The target was a carboxymuconolactone decarboxylase family protein from a Chloroflexota bacterium.

Target sequence: MPGEDRVEQGVRVTHRLWGRTRGEKAQKALETLNPRFREFVNQGFSLYTGSALDPKTRSLCTLAALIVLGHEEEVKLHVYGALNNGATQEEIEELLMQMSVYGGVPVAINAWAVARRVFAKYQRPDDLP

Starting antibody Fv, with its heavy and light chains each numbered sequentially: VH: QVQLQQSGAELVRPGTSVKISCKASGYTFKSSFIGWVKQRPGHGLEWIGDIFPGDGDTNYNEKFKGKATLTADTSSSTAYMQLSSLTSEDSAVYFCATAYKANTYWGQGTTLTVSS VL: DIQMTQSSSSFSVSLGDRTTITCKASEDIGFDWAWFQQKPGNAPRLLISGNGKLQTGVPSRFSGSGSGKDYTLSITSLQTEDVATYYCQQDYTTVTTFGGGTKLEIK

Here is the predicted structure of the unmutated complex.
């Protein structure tokens, strides 16, 4: 659509990643932190709307970076988001194995422990767009 | 159907140890956490810890480190909790539980009475 | 550890009334909350978690929500089978904690 705001695109990406309810909670948290930073972050999320990589592939790429960097809270959120974008538990576990080569075994083990708890209680949200 | 079947009631003396079992069926045992919960009469629920049977990884409530030891035997699909150095404060009902496919399934509970 | 505080240990409630049980977390736990029901002599039963869906077999008069540090379980049109103790839970971290429980009794 011509003229669609990148911030609005980013907001919709967060709804696709986590569902409308969880996406809106994330948006409110960013707004409380700093409204201009929220806009910046959503402009970043709008990159998920590009056509060269599908949403599942983008989620796996994001997750790979978060695993290697050891950002465990973000790993938790993006394992959930990757599942919502159609990644399987098997695919995410293979990603964890692959990232142990690049980030080291301890960081992969820590991320895997986080991912296991997401898998154990995962249910696809009803409010995905 | 997911089921957790716990061992029977125990009456034991202070200073001894006890091992409570939790036999799982109806799901892939090695791929789901088994948690353990204490409930004293007239008290609420208190999480002891959990174990991932596939690799034996454990997490404990700090209060129960040194008191409880969690193990699992994947060949029998059975999780175990050993409680050591028993006192009257350990008298309670103990439950095992597992989270599977967005639900939580509980064993029937094992009553432990520590009596001198 | 994240503390879960249920300020009321018991409520006396008339049949057919609405009641709300509250639980306060020491931190914002997002969607990592759950409510359990326990009747005497039985294991607890999961009613609802942060995904917003009632478990199979849980009547639609139950609902749950959370905002910030405040988490609630609501029962509309209380029935006799709803007399039980209700526990909130967090599993936001690897250390799970429960609230102290709230017992519903009939007036």
């Amino acid at each position: 659509m011509p003229g669609e705001d990148r911030v609005e695109q980013g907001v919709r990406v967060t709804h696709r990643l986590w569902g409308r309810t969880r996406g809106e909670k994330a948006q409110k948290a960013l707004e409380t932190l700093n409204p201009r930073f929220r806009e910046f972050v959503n402009q970043g999320f709008s990159l998920y709307t590009g056509s060269a990589l599908d949403p599942k592939t983008r989620s796996l790429c994001t997750l790979a970076a978060l695993i290697v960097l050891g950002h465990e809270e973000e790993v938790k959120l993006h394992v959930y988001g990757a599942l919502n974008n159609g990644a399987t538990q098997e695919e995410i576990e293979e990603l964890l194995m692959q990232m142990s080569v690049y980030g080291g075994v301890p960081v992969a083990i820590n991320a895997w422990a986080v991912a296991r708890r997401v898998f154990a209680k995962y249910q696809r949200p009803d409010d995905l767009p | 159907q997911v089921q957790l079947q716990q061992s029977g009631a125990e009456l034991v003396r202070p200073g001894t140890s006890v091992k409570i079992s939790c036999k799982a069926s109806g799901y892939t045992f090695k791929s789901s956490f088994i948690g353990w919960v204490k409930q004293r009469p007239g008290h609420g629920l208190e999480w002891i810890g959990d174990i991932f049977p596939g690799d034996g990884d454990t997490n404990y409530n700090e209060k129960f480190k040194g008191k409880a030891t969690l193990t699992a035997d994947t060949s029998s699909s059975t999780a175990y909790m050993q409680l050591s150095s028993l006192t009257s404060e350990d008298s309670a009902v103990y439950f095992c539980a597992t989270a599977y496919k967005a639900n939580t399934y509980w064993g029937q509970g094992t009553t432990l009475t520590v009596s001198s | 550890d994240i503390q879960m505080t249920q300020s009321s240990s018991s409520f006396s409630v008339s049949l057919g009334d609405r009641t709300t049980i509250t639980c306060k977390a020491s931190e914002d736990i997002g969607f990592d909350w759950a409510w359990f029901q326990q009747k005497p002599g039985n294991a607890p039963r999961l009613l609802i978690s942060g995904n917003g869906k009632l478990q199979t077999g849980v009547p639609s008069r139950f609902s749950g929500s959370g905002s910030g540090k405040d988490y609630t379980l609501s029962i509309t049109s209380l029935q006799t089978e709803d007399v039980a103790t209700y526990y909130c839970q967090q599993d936001y971290t690897t250390v799970t904690t429960f609230g102290g429980g709230t017992k519903l009794e009939i007036k």

Every structure and binding outcome described here was predicted by computation, and none was measured.

The first design, light D32Q+Y92R, was far inferior by the score to the starting baseline. Light D32 had formed salt bridges with target K76 and K121, while light Y92 had hydrogen-bonded to target E73 and K76. The variant had no reliable pose. Removing an acid and adding a positive charge near two lysines probably suited the site poorly, though the effects could not be separated.

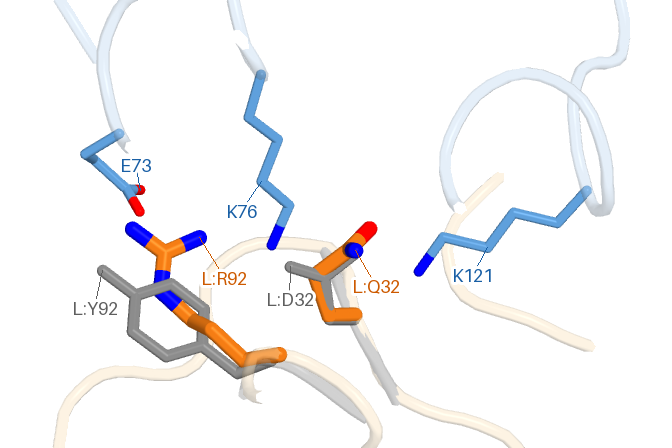
Light D32Q+Y92R overlaid on the earlier pose near target E73, K76 and K121, with old side chains gray, new ones orange and target residues blue. Throughout, dashed lines are the polar contacts of just the one model drawn; a bond that most other predictions lack is treated as absent in the text.

With heavy D55E + light D91T, the modelled interaction got much weaker. Heavy D55 had paired with target R116, and light D91 with target K121. Glutamate kept its charge whereas threonine did not, making the light change the likelier cause, but there was no dependable pose to support that inference.

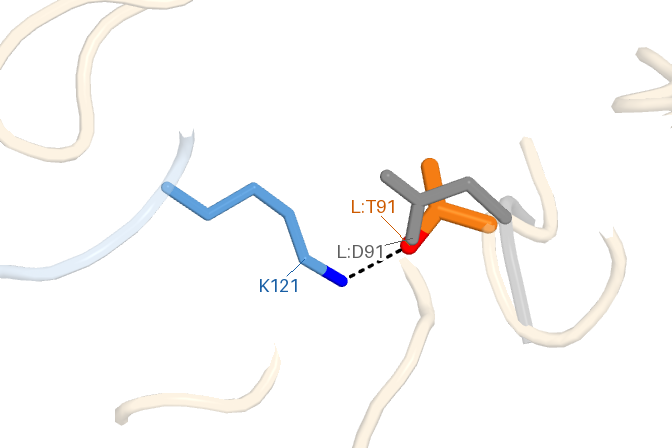
Light D91T beside target K121.

Heavy K101W gave a design that was greatly inferior by the score. The lysine, in heavy CDR3, had only grazed target A120, so there was little direct contact to lose. The bulky tryptophan may have been hard to accommodate, although the variant could not be placed with confidence.

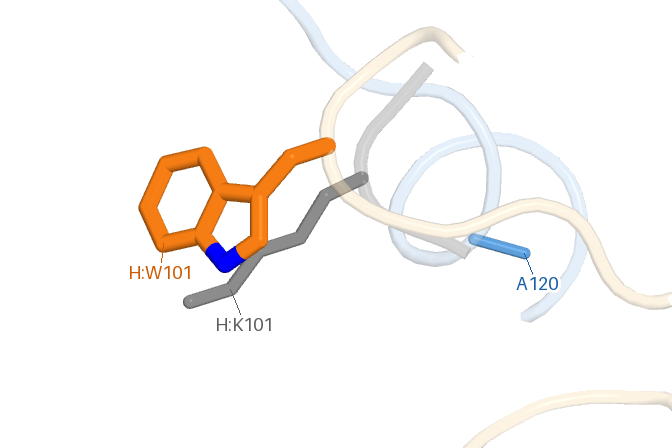
Heavy K101W next to target A120.

Heavy D57E left the modelled interaction essentially unchanged. The aspartate in heavy CDR2 had scarcely reached target R116, and the longer glutamate formed a salt bridge with it. Elsewhere, light Y92 stopped resting against target E73, perhaps offsetting the gain. The starting design remained the baseline.

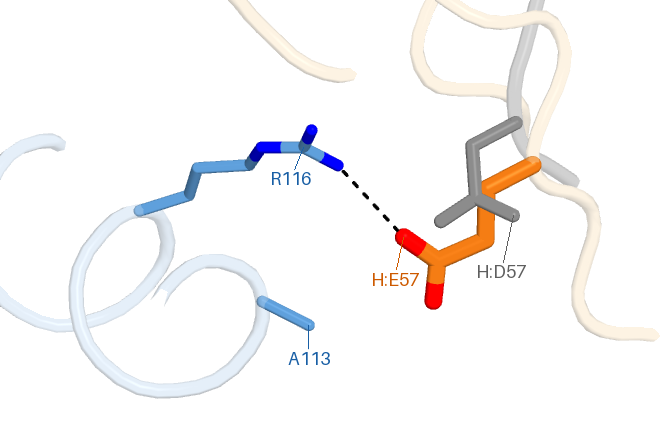
Heavy D57E with target A113 and R116.

The design carrying heavy A102S was inferior by the score. Alanine and serine both lay against target Q123, so the contacts did not explain the decline.

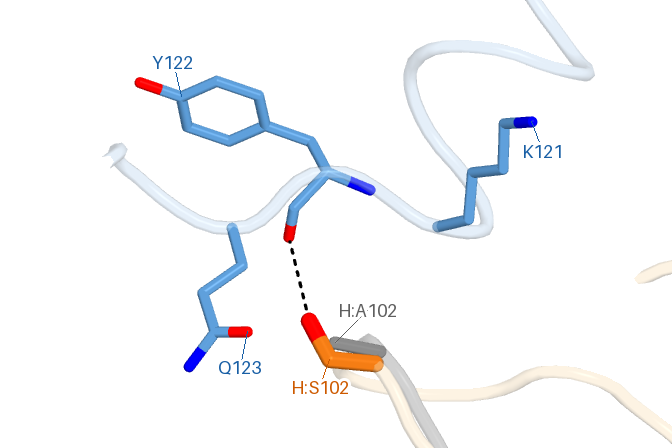
Heavy A102S near target K121, Y122 and Q123.

With heavy A99D + light T94P, the modelled interaction got stronger, and both changes entered the baseline. Heavy A99 had only brushed target A120, whereas the aspartate lay against target K121 and formed a salt bridge with it. Light position 94 stayed in marginal contact with target R117. Meanwhile, light D32 lost its bridge to target K121, and light Y92 its backbone hydrogen bond to target K76. The new charge pair was a plausible benefit, but proline might also have helped by stiffening light CDR3.

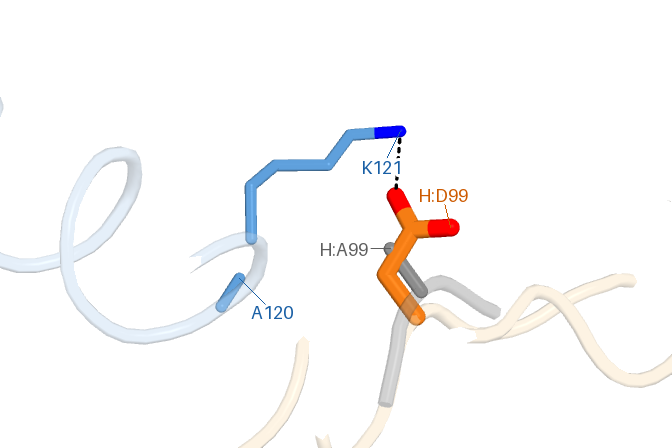
Heavy A99D beside target A120 and K121.

Light N51W proved superior by the score and was carried forward. The asparagine in light CDR2 had hydrogen-bonded to target Q123. Tryptophan instead nestled against target R22, L77 and Y80, with a backbone hydrogen bond to that arginine. Its broad ring probably suited the nonpolar surfaces of these side chains. Heavy K101 and A102 also gained main-chain hydrogen bonds with target A120. There were apparent costs: light D32 came near the like-charged target E73, light D28 lost its bridge to target K25, and heavy F33 and D99 lost packing against target R116 and K121, respectively.

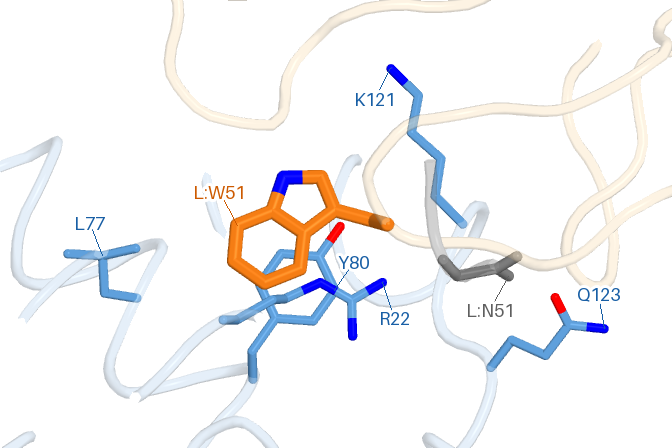
Light N51W among target R22, L77, Y80, K121 and Q123.

Heavy F33Y made the modelled interaction stronger and joined the baseline. Phenylalanine in heavy CDR1 had leaned against target R117. Tyrosine kept that contact and added both packing and a hydrogen bond with target R116, which also gained a salt bridge from heavy D57. The hydroxyl seemingly supplied a polar partner while preserving a flat ring for the arginines to lie against.

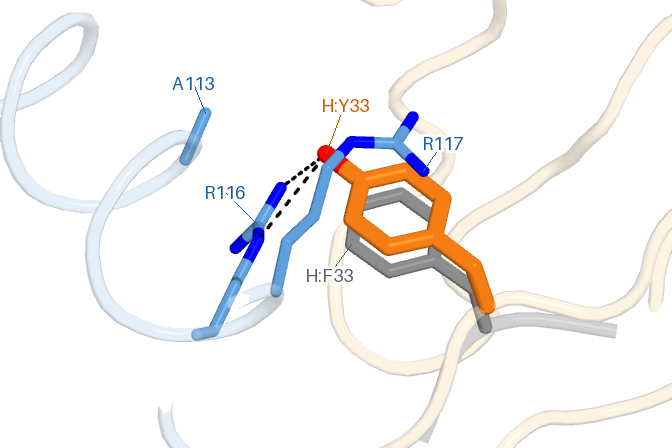
Heavy F33Y with target A113, R116 and R117.

Heavy D55G + light W51F was far inferior by the score. Glycine gave up the salt bridge to target R116, which also lost its bonds to heavy Y33 and D57. In the baseline, light W51 had spanned target W18, R22, L77 and Y80, but the smaller phenylalanine met only target K76 and Y80. Either set of losses could have driven the decline.

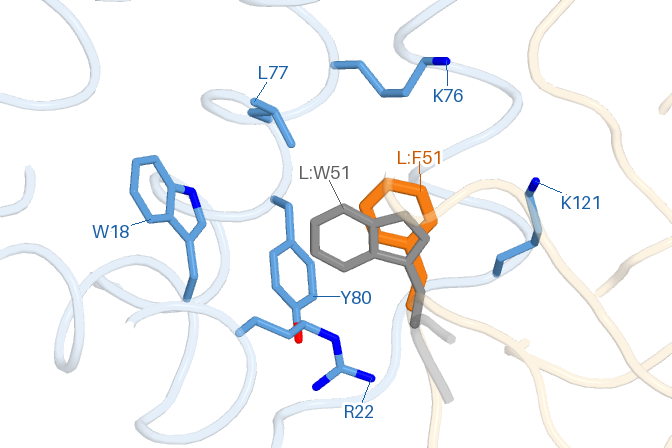
Light W51F amid target W18, R22, K76, L77, Y80 and K121.

The modelled interaction got much weaker with heavy Y33F + light W51A. Phenylalanine still touched target R116 and R117 but lacked the hydrogen bond. Alanine exchanged all the tryptophan's partners for target Q123, and the main-chain bonds to target A120 disappeared. Regained salt bridges to target K121 and K25 did not compensate. Since the earlier step from phenylalanine to tyrosine had made a smaller difference, losing the tryptophan probably contributed.

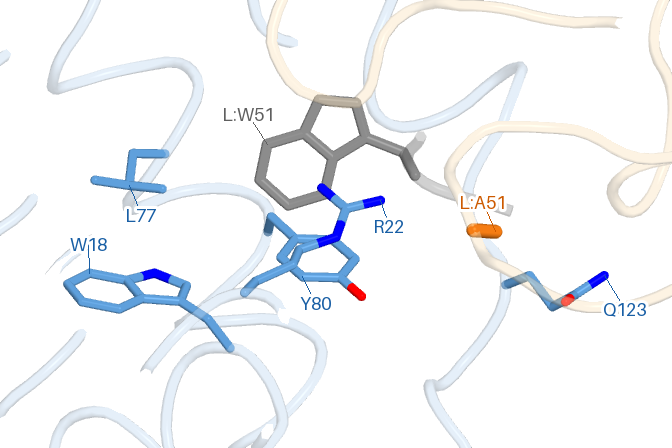
Light W51A with target W18, R22, L77, Y80 and Q123.

Heavy D57Y+D99M came out inferior by the score. Tyrosine traded the salt bridge with target R116 for contact with target A113, while methionine lay against target A120 as well as K121. Light D32 recovered its bridge to target K121, but heavy Y33 and K101 lost their hydrogen bonds to the target. Extra nonpolar contact appeared to be a poor exchange for two acids facing a basic surface.

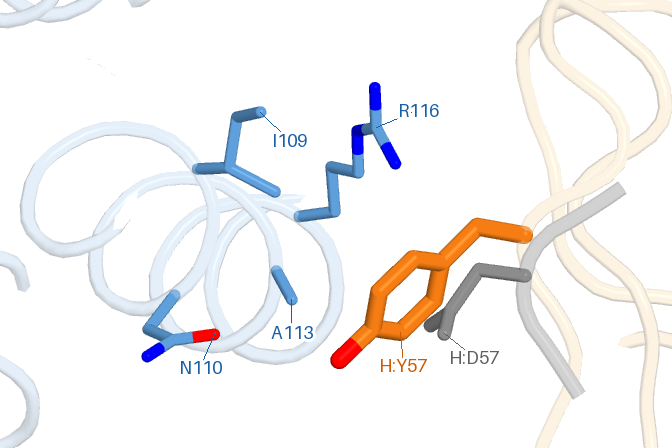
Heavy D57Y near target I109, N110, A113 and R116.

After heavy F52V, the modelled interaction was far weaker. Valine still touched target R116, as phenylalanine had, and heavy S31 gained a backbone hydrogen bond to it. However, that arginine lost its bonds to heavy Y33 and D57, and light W51 parted from target W18. The ring may have held the arginine in position for its other partners.

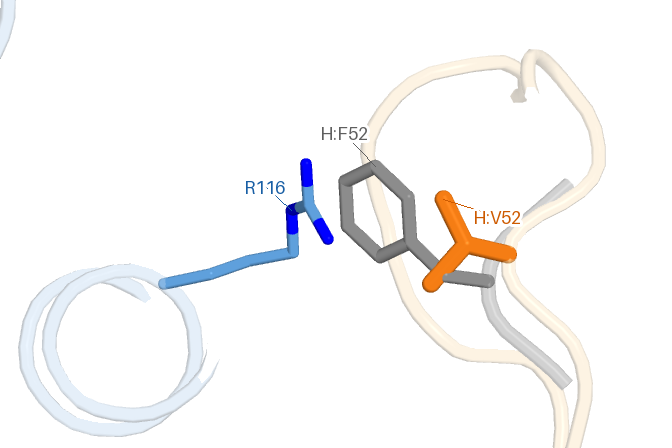
Heavy F52V beside target R116.

Heavy A102L + light F31Y produced a design greatly inferior by the score. Heavy A102 had sat against target Q123 and bonded through its backbone to target A120, while light F31 had rested on target R22 and K25. No trustworthy pose emerged. Both replacements were larger, so crowding at either site was a possible cause.

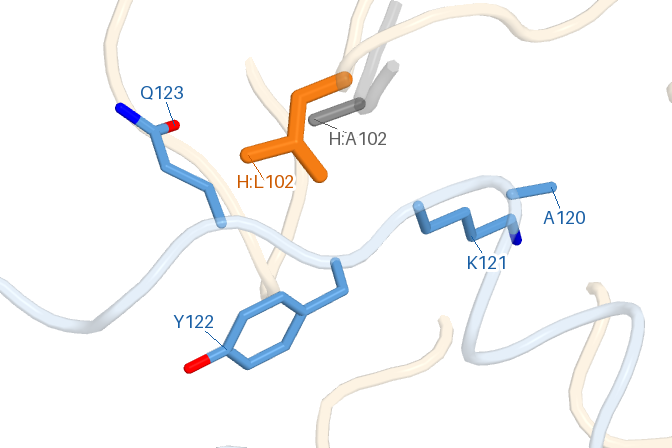
Heavy A102L near target A120, K121, Y122 and Q123.

Heavy Y33E+D50E made the modelled interaction much weaker. Heavy E33 replaced the tyrosine's contacts with a salt bridge to target R116, and heavy E50 preserved the bridge to target R117. Yet heavy D55 and D57 both lost their bridges to target R116, and the light chain's contacts shifted. Another acid in an already acidic cluster may merely have competed for the same arginine, at the price of an aromatic ring.

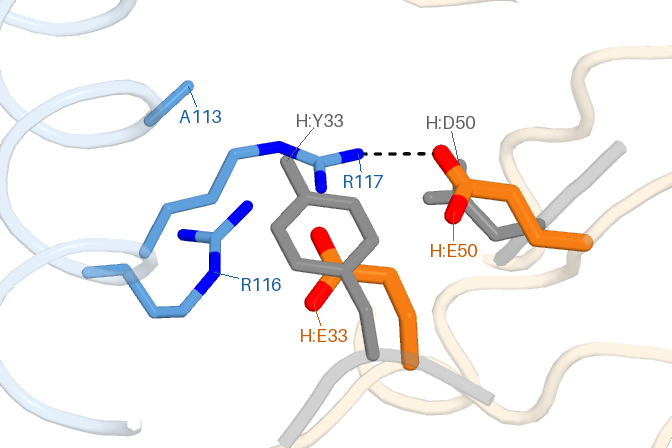
Heavy Y33E+D50E with target A113, R116 and R117.

Heavy S31K was about level with the baseline by the score and was not kept. Neither serine nor lysine made a lasting contact with the target, which probably explained the tolerance.

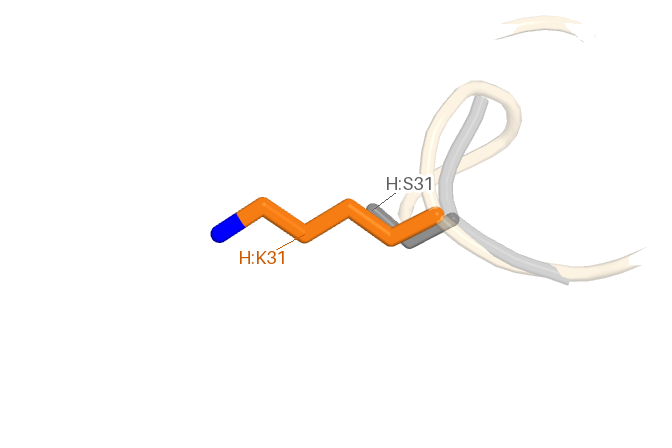
Heavy S31K, with no target residue near enough to be drawn.

With heavy K101M, the modelled interaction stayed much the same, and the baseline kept its lysine. Both residues hydrogen-bonded to target A120 from backbone to backbone, which requires no particular side chain. The charge therefore seemed dispensable, although the tryptophan result on the starting design suggested a limit on bulk or shape.

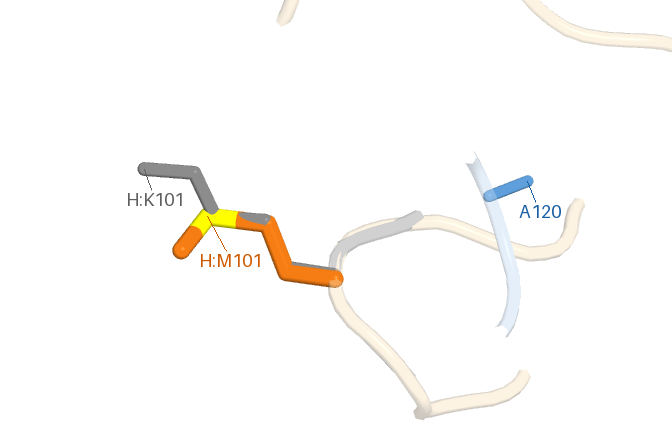
Heavy K101M next to target A120.

Heavy Y33K was far inferior by the score. Where tyrosine had engaged target R116 and R117, lysine found no stable partner, and the salt bridges from heavy D50, D55 and D57 all vanished. New contacts by light F31 and W51 did not make up for this. A positive charge facing two arginines probably disrupted the whole patch.

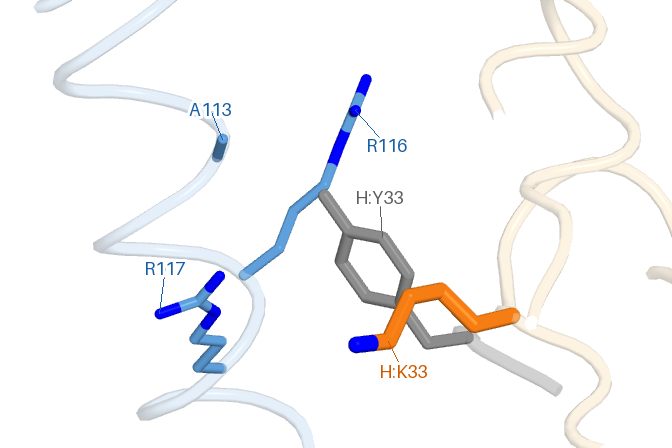
Heavy Y33K near target A113, R116 and R117.

The best design overall combined heavy F33Y+A99D with light N51W+T94P. It was far superior to the start by the score, and its interface was predicted with confidence.

Final sequence: VH: QVQLQQSGAELVRPGTSVKISCKASGYTFKSSYIGWVKQRPGHGLEWIGDIFPGDGDTNYNEKFKGKATLTADTSSSTAYMQLSSLTSEDSAVYFCATDYKANTYWGQGTTLTVSS VL: DIQMTQSSSSFSVSLGDRTTITCKASEDIGFDWAWFQQKPGNAPRLLISGWGKLQTGVPSRFSGSGSGKDYTLSITSLQTEDVATYYCQQDYTPVTTFGGGTKLEIK

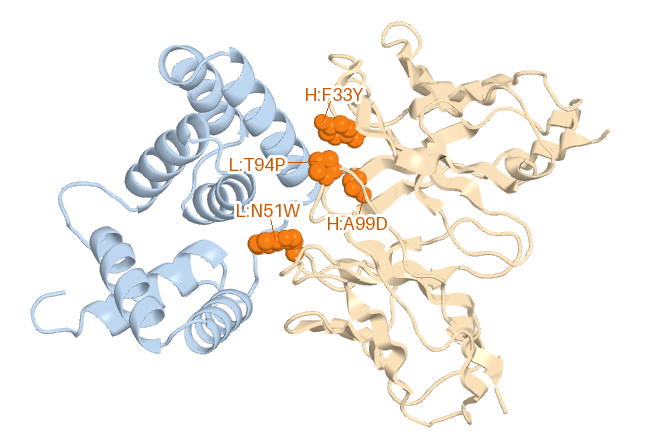
The whole final complex, with the target pale blue, the binder pale orange and side chains that differ from the start as orange spheres.

Against this largely basic site, the predictions favored acids supported by aromatic rings. On the heavy chain, that meant Y33 and F52 against target R116, D55 and D57 pairing with its charge, and D50 pairing with target R117. Heavy CDR3 did best with D99 beside target K121, a change never tested alone, along with a flexible residue at 101 and a small alanine at 102, whose backbones bonded to target A120.

On the light chain, the predictions favored the large ring of W51 against target W18, R22, L77 and Y80. Light D32 and D91 paired with target K76 and K121, and light F31 and Y92 added aromatic contact, though these four were only varied alongside other changes. Light K53, paired with target D126, went untested.

The predictions argued against replacing the rings at heavy 33 and 52, enlarging heavy 102 or placing tryptophan at heavy 101, and against combinations that shrank light W51 or removed salt-bridging acids. A new salt bridge alone did not ensure stronger predicted binding, so each gain had to be weighed against the contacts lost around it.